Substitutions in a minibinder against an acyl carrier protein

Target, an acyl carrier protein from Streptosporangiales: MSDKEIFEELRSIYAHLLAVDPATLTMDTDLRRDLEVDSLDLAEVARAAEERFGCSLDFDLAIRLRTVADAVALVRAAADRDLPVRAG

Starting minibinder, 91 residues: SIEAYERFVERFFREYWEDLKEGARRIIEQMGMPEQDPEELVEEVKSDEEFRRKVVERLHERGRDEEDAAVIVYAAVLYKVHDMLEERKRQ

Computed backbone of the complex, before any changes:
């Protein structure tokens, strides 16, 4: 999947689970400061992303994310790793 | 029932204790804080009654099955550990 496709899927997940207007979400949106979410919200979004993309996210890296762009990069790396190595 | 989720959370910390300590250890390493004790951090989260109550309430509200609940609580504990380490870093 391209970064643009990953962004659009993540935007949909964030809008649905966090009840935010998807039009306000950009690659520069700060996941903690701009969205006013707590640790449980972040955990739920991370789980939803794993289910949507069929990948396994490294939570010690996910915890350090600041922006949506960072999340796109993490998902892309996880999806690439899962596809070539864990093709099964 | 809320009581079922309370029992699940107690069982969760027991069953995933080693995994939680390993996750906390990795966060400590990432943040360059090798003096921190992963077991102490996880124990502090386990003992945080406000955190546990919020977790139980959210799981009950969402109606999560135990498999999904375990994934969510694991991540929530590690996000909390990260927050605690950030606070200690500023002190």
């Amino acid at each position: 999947m391209s970064d643009k496709e990953i962004f659009e899927e993540l935007r949909s997940i964030y809008a649905h689970l966090l009840a935010v207007d998807p039009a306000t979400l950009t690659m520069d949106t700060d996941l903690r400061r701009d969205l006013e979410v707590d640790s449980l919200d972040l955990a739920e979004v991370a789980r939803a992303a794993e289910e949507r993309f069929g990948c396994s996210l490294d939570f010690d890296l996910a915890i350090r994310l600041r922006t949506v762009a960072d999340a796109v990069a993490l998902v892309r790396a996880a999806a690439d790793r899962d596809l070539p190595v864990r093709a099964g | 029932s809320i009581e079922a989720y309370e029992r699940f959370v107690e069982r969760f910390f027991r069953e995933y204790w080693e995994d939680l300590k390993e996750g906390a250890r990795r966060i400590i390493e990432q943040m360059g804080m090798p003096e921190q004790d992963p077991e102490e951090l996880v124990e502090e989260v386990k003992s945080d009654e406000e955190f546990r109550r919020k977790v139980v309430e959210r799981l009950h509200e969402r109606g999560r099955d135990e498999e999904d609940a375990a994934v969510i609580v694991y991540a929530a504990v590690l996000y909390k550990v990260h927050d605690m380490l950030e606070e200690r870093k500023r002190q």

The site was mostly helical, with a nonpolar patch (target L40, L42, A43, F59, I63) bordered by acidic residues (D38, D41, E44, E51, D60) and arginines (R32, R47, R64). Binder helix 4 lay across the patch, while arginines on helices 1 and 3 paired with the acidic borders. All structures and binding outcomes were computed, and none was tested by experiment. Each mutant was made from, and compared with, the best design so far, called the working design.

1. V77T changed a helix 4 valine that had no steady contact with the target. Predicted binding was stronger, and the substitution was kept. T77 made no steady contact either, but binder L78 now lay against target F59, binder R64 paired with target E51, and binder R58 leaned on target E44 while losing its salt bridge to D38. The benefit was probably indirect.

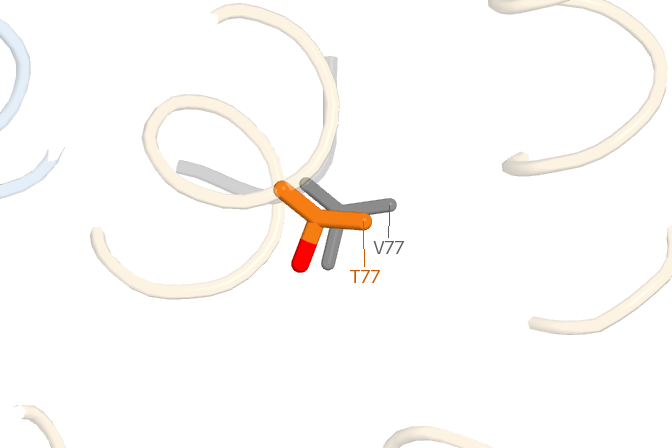
Close-up of V77T, with the old side chain gray and the new one orange; target residues, otherwise blue, are too distant to be drawn. Each close-up shows one of several predicted models, with close polar atoms joined by dashes; only those that persist from model to model count as bonds in the text.

2. Q30R replaced a helix 1 glutamine that grazed target D60, I63 and R64. The prediction hardly moved, and Q30 stayed. The arginine rested against target R64, where repulsion between like charges may have offset the added contact.

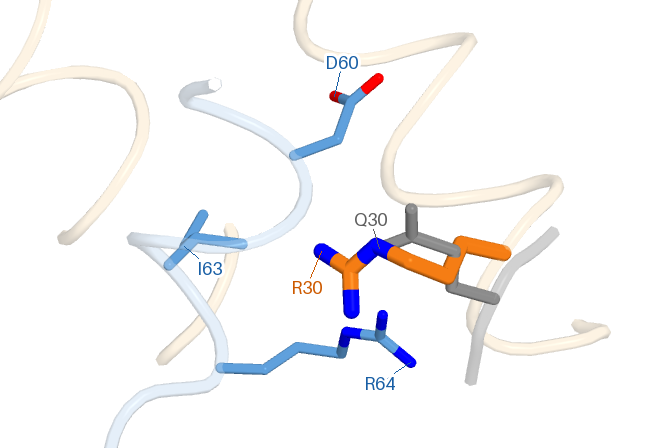
Q30R with target D60, I63 and R64.

3. K80E reversed the charge of a helix 4 residue in faint contact with target S39. The mutant came out level in the prediction and was not adopted. Binder E80 and D83 both hydrogen-bonded to S39, but binder R64 lost its salt bridges to target E44 and E51, possibly cancelling the gain.

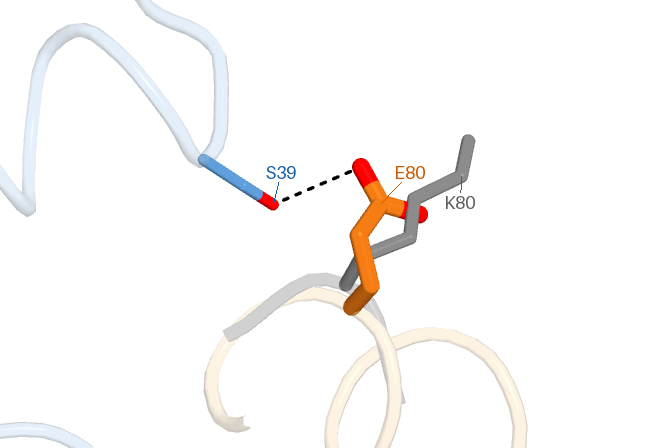
K80E with target S39.

4. A76L enlarged a helix 4 alanine that sat against target L40. By the model, this mutant was far less likely to bind, and it was discarded. No reliable bound arrangement emerged, suggesting that leucine did not fit where the helix approached the target so closely.

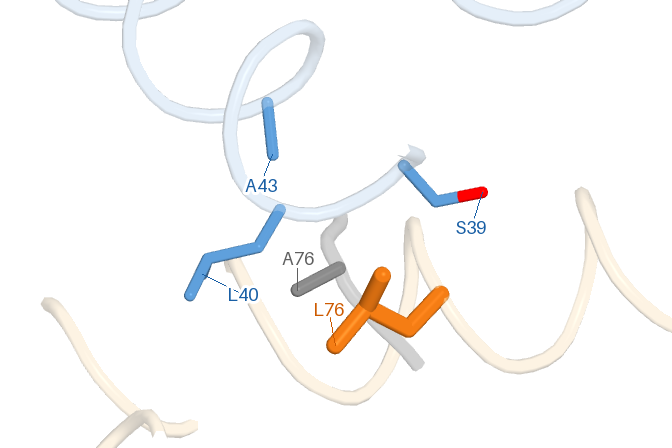
A76L with target S39, L40 and A43.

5. I72A shortened a helix 4 isoleucine nestled against target A43, E44 and R47. Predicted binding was much weaker, so I72 remained. The binder could not be placed on the target with confidence, presumably because alanine left too much of that surface uncovered.

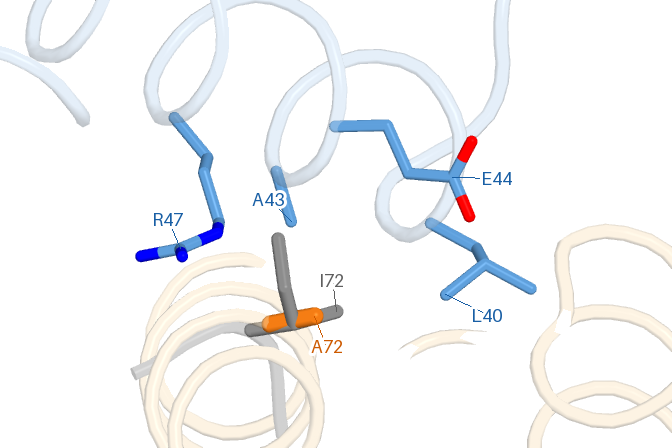
I72A with target L40, A43, E44 and R47.

6. F51L exchanged a helix 3 phenylalanine that only brushed target S39. Predicted binding was essentially unchanged, and F51 was retained. The leucine was equally peripheral. Binder L78 shifted from target F59 to I63 and binder Y79 lost touch with F59, apparently at little net cost.

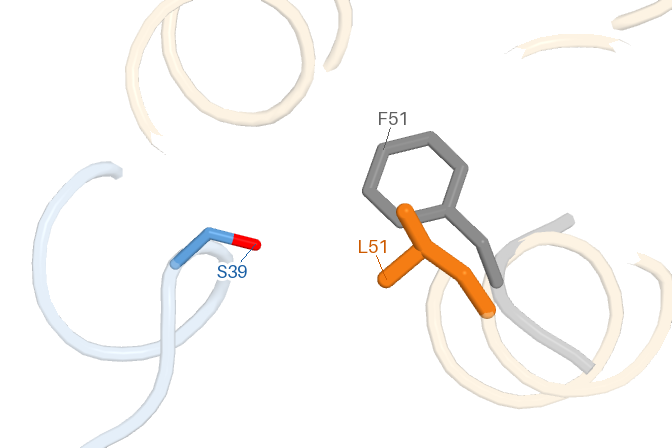
F51L with target S39.

7. R62P put proline in place of a helix 3 arginine that formed a salt bridge with target E44. The model rated the mutant about as likely to bind, and it was set aside. P62 had no lasting target contact, and binder R64 also let go of E44. Binder R58, however, gained salt bridges to target D38 and E44, which may have compensated.

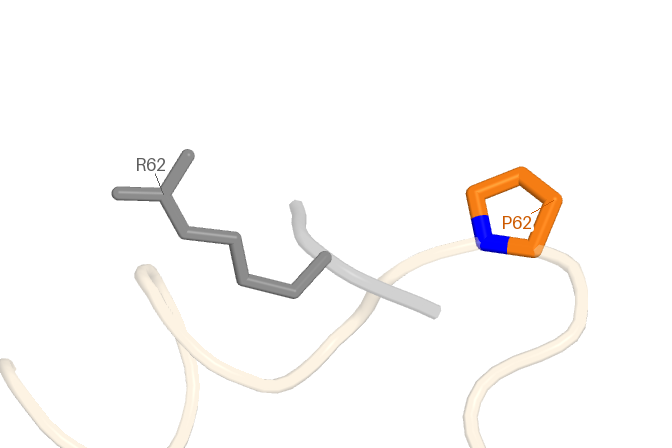
R62P, with the old binder laid onto the new pose and no target residue near enough to be drawn.

8. A75G removed a helix 4 methyl group that rested on target A43 and F59. The substitution was predicted to stabilize the complex and joined V77T in the working design. Glycine scarcely reached either residue, but binder Q30 gained a hydrogen bond to the backbone of target D60, and binder R58 a salt bridge to target E44. Although glycine usually costs helix stability, here it may have let the binder settle more favorably.

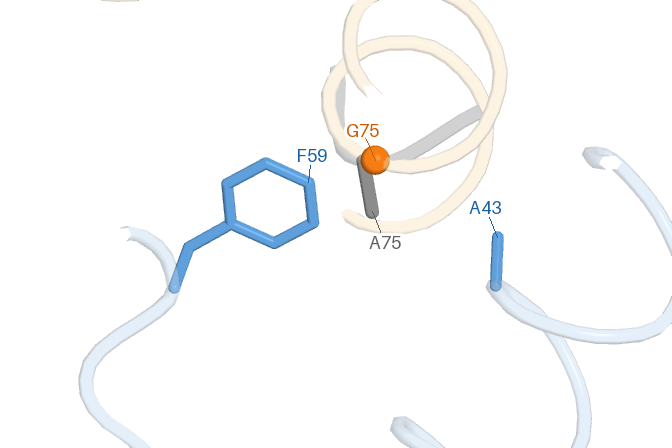
A75G with target A43 and F59.

9. R64Y replaced a binder loop arginine that was paired with target E44. The mutant came out ahead in the prediction and became the working design. The tyrosine both hydrogen-bonded to E44 and lay against it, a combination that may have suited this spot better than a flexible charged side chain. Elsewhere, binder R62 bonded to the backbone of target L17, binder E67 paired with target R47, and binder I72 gained contact with target A43.

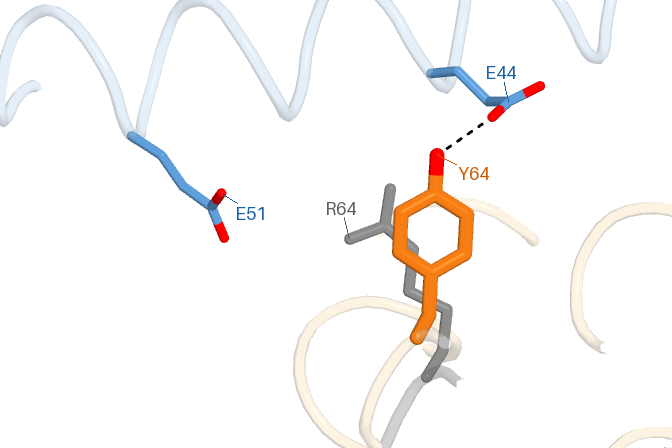
Binder R64Y with target E44 and E51.

10. I72L moved the branch point of the side chain that covered target A43, E44 and R47. This mutant fell far behind in the prediction and was dropped. Leucine touched target L40, A43 and E44 but not R47, which also lost its salt bridge to binder E67. Shape therefore seemed to matter here as well as hydrophobicity.

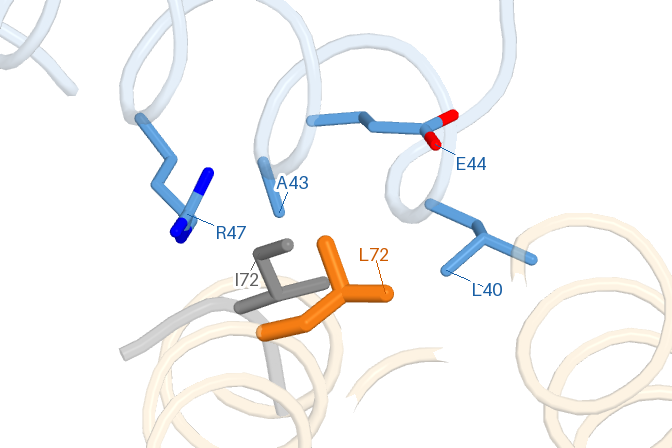
I72L with target L40, A43, E44 and R47.

11. A76H replaced the alanine that touched target L40 and, through its backbone, hydrogen-bonded to target S39. It was predicted to destabilize the complex greatly and was rejected. Histidine contacted and hydrogen-bonded to both residues, but binder Q30 lost its bond to target D60. As with leucine, the added bulk probably kept the binder from seating well.

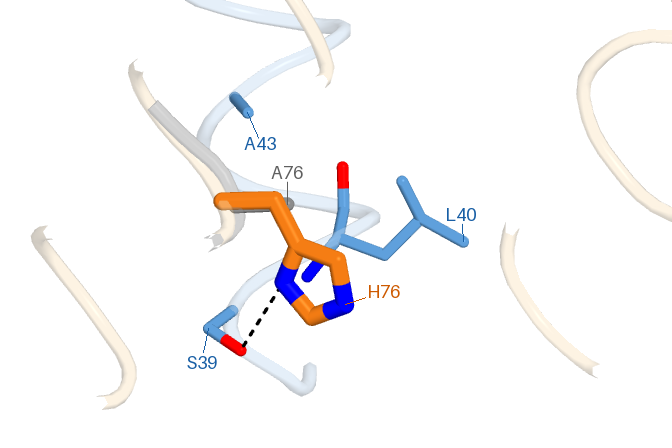
A76H with target S39, L40 and A43.

12. I72R introduced a positive charge where isoleucine met target A43, E44 and R47. Predicted binding was far weaker, and the working design kept I72. The arginine lay along E44 and R47, and R47 lost its salt bridges to binder E67 and D68. Charge repulsion likely compounded the loss of isoleucine's fit.

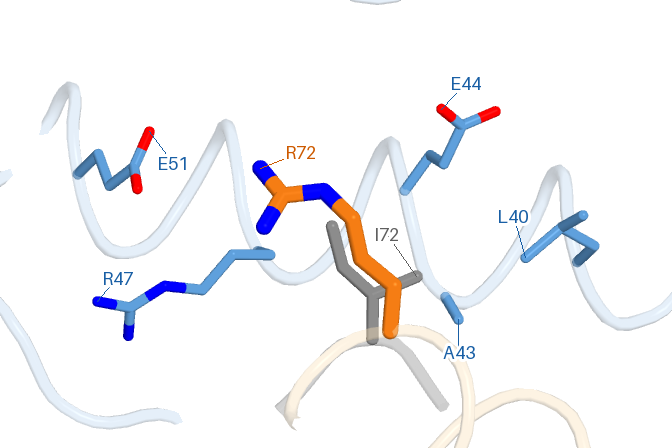
I72R with target L40, A43, E44, R47 and E51.

13. Q30R recurred, now with the glutamine hydrogen-bonded to the backbone of target D60. It made no appreciable difference to predicted binding and was not kept. The arginine formed a salt bridge with D60 but sat near target R64, so attraction and repulsion may have balanced.

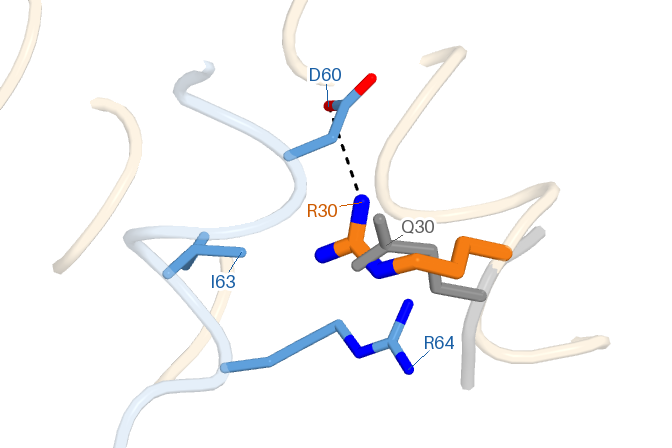
Q30R with target D60, I63 and R64.

14. F51W placed a larger ring at the helix 3 position that skimmed target S39. The prediction was about the same, and F51 stayed. Tryptophan made no more contact than phenylalanine or leucine had, consistent with a position that contributed little to the interface.

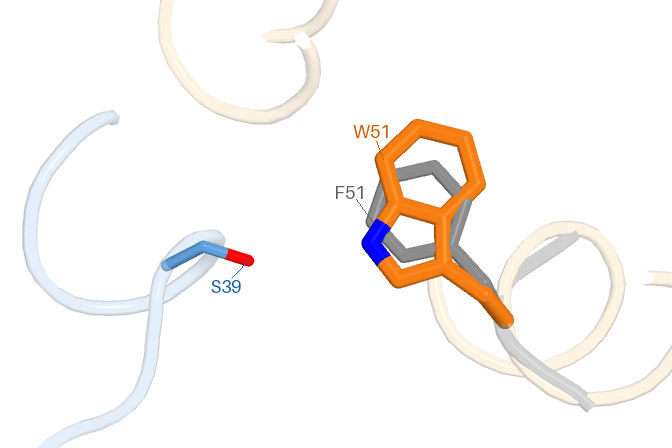
F51W with target S39.

15. R62L removed the arginine that now both paired with target E44 and bonded to the backbone of target L17. The mutant was much less likely to bind, by the model, and was discarded. Leucine only grazed E44, and the contacts of binder Q30 with target D60 and binder L78 with target F59 disappeared. Proline may have been tolerated earlier because R62 then lacked the L17 bond and binder R58 could take up a new bridge to E44, which by now it already made.

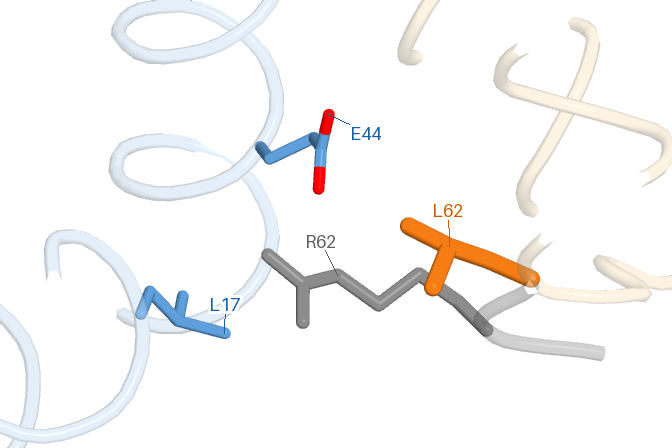
R62L with target L17 and E44.

16. D68N neutralized a helix 4 aspartate that paired with target R47 but lay close to the like-charged target E51. The complex was predicted to be about equally stable, so D68 remained. Asparagine hydrogen-bonded to both residues, and relief from repulsion plausibly made up for the lost salt bridge.

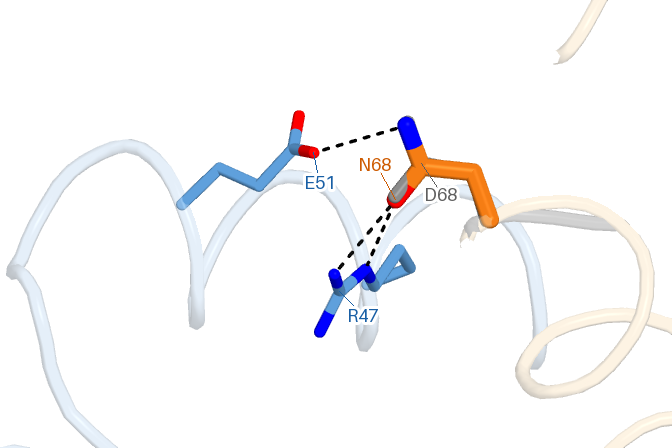
D68N with target R47 and E51.

17. Y79L replaced a helix 4 tyrosine spread over target S39, L42, A43, F59 and I63. The mutant roughly tied with the working design in the prediction and was not carried forward. Leucine still reached S39, L42 and I63, suggesting that a smaller nonpolar side chain supplied the packing that mattered.

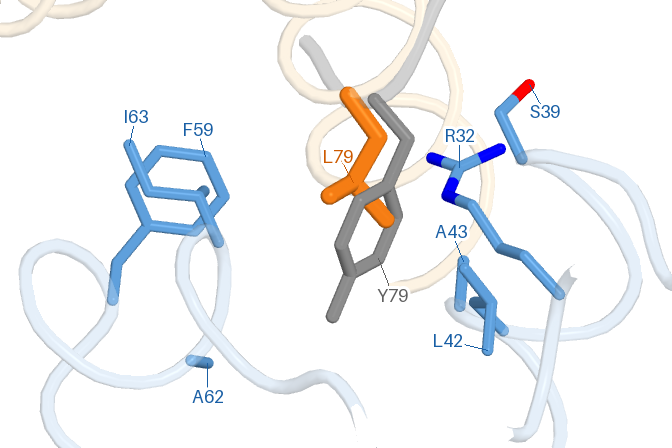
Y79L with target R32, S39, L42, A43, F59, A62 and I63.

18. R58G deleted a helix 3 side chain that lay across target L40 and E44 and formed salt bridges with target D41 and E44. Predicted binding weakened sharply, and R58 was retained. Glycine kept only a trace of contact with L40, and binder I72 lost contact with target A43. Losing charge pairing and packing together probably explained the result, perhaps along with a less stable helix.

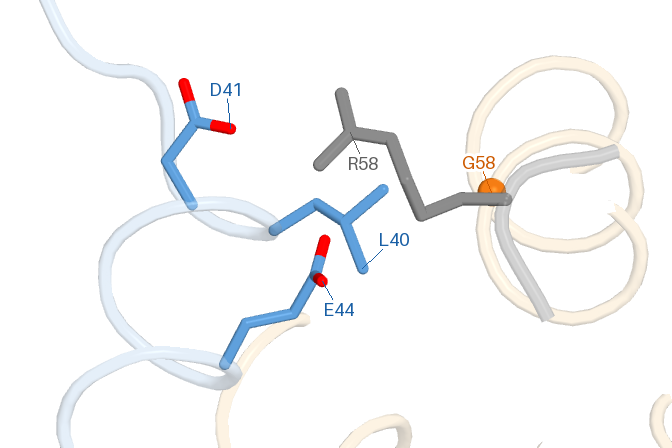
R58G with target L40, D41 and E44.

The best design carried V77T, A75G and R64Y. It came out far ahead of the starting design in the prediction, and its interface was modelled with confidence.

Final sequence: SIEAYERFVERFFREYWEDLKEGARRIIEQMGMPEQDPEELVEEVKSDEEFRRKVVERLHERGYDEEDAAVIVYGATLYKVHDMLEERKRQ

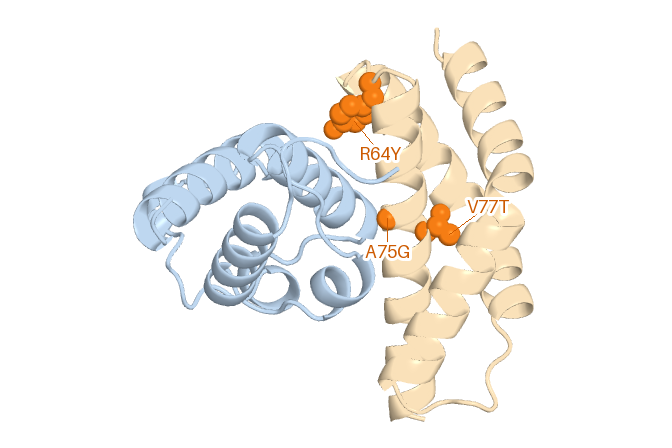
The whole final complex, with the target pale blue, the binder pale orange and the side chains that differ from the start as orange spheres.

Against this target, the predictions favored a binder helix fitted closely to the nonpolar patch. That meant isoleucine at binder position 72, against target A43, E44 and R47, and small residues nearby: glycine at 75, and alanine at 76 beside target L40. Either tyrosine or leucine served at binder position 79, and threonine was preferred to valine at 77 despite making no steady target contact.

Around the patch, the predictions favored arginines at binder positions 58 and 62, facing the acidic stretch of target D41 and E44, and tyrosine at binder position 64 against E44. The substitutions tried at binder positions 30, 51, 68 and 80 made little difference, even when they added polar contacts. The changes to avoid were bulk at 76, a smaller, differently branched or positively charged side chain at 72, and removal of R58 or R62 without a compensating salt bridge.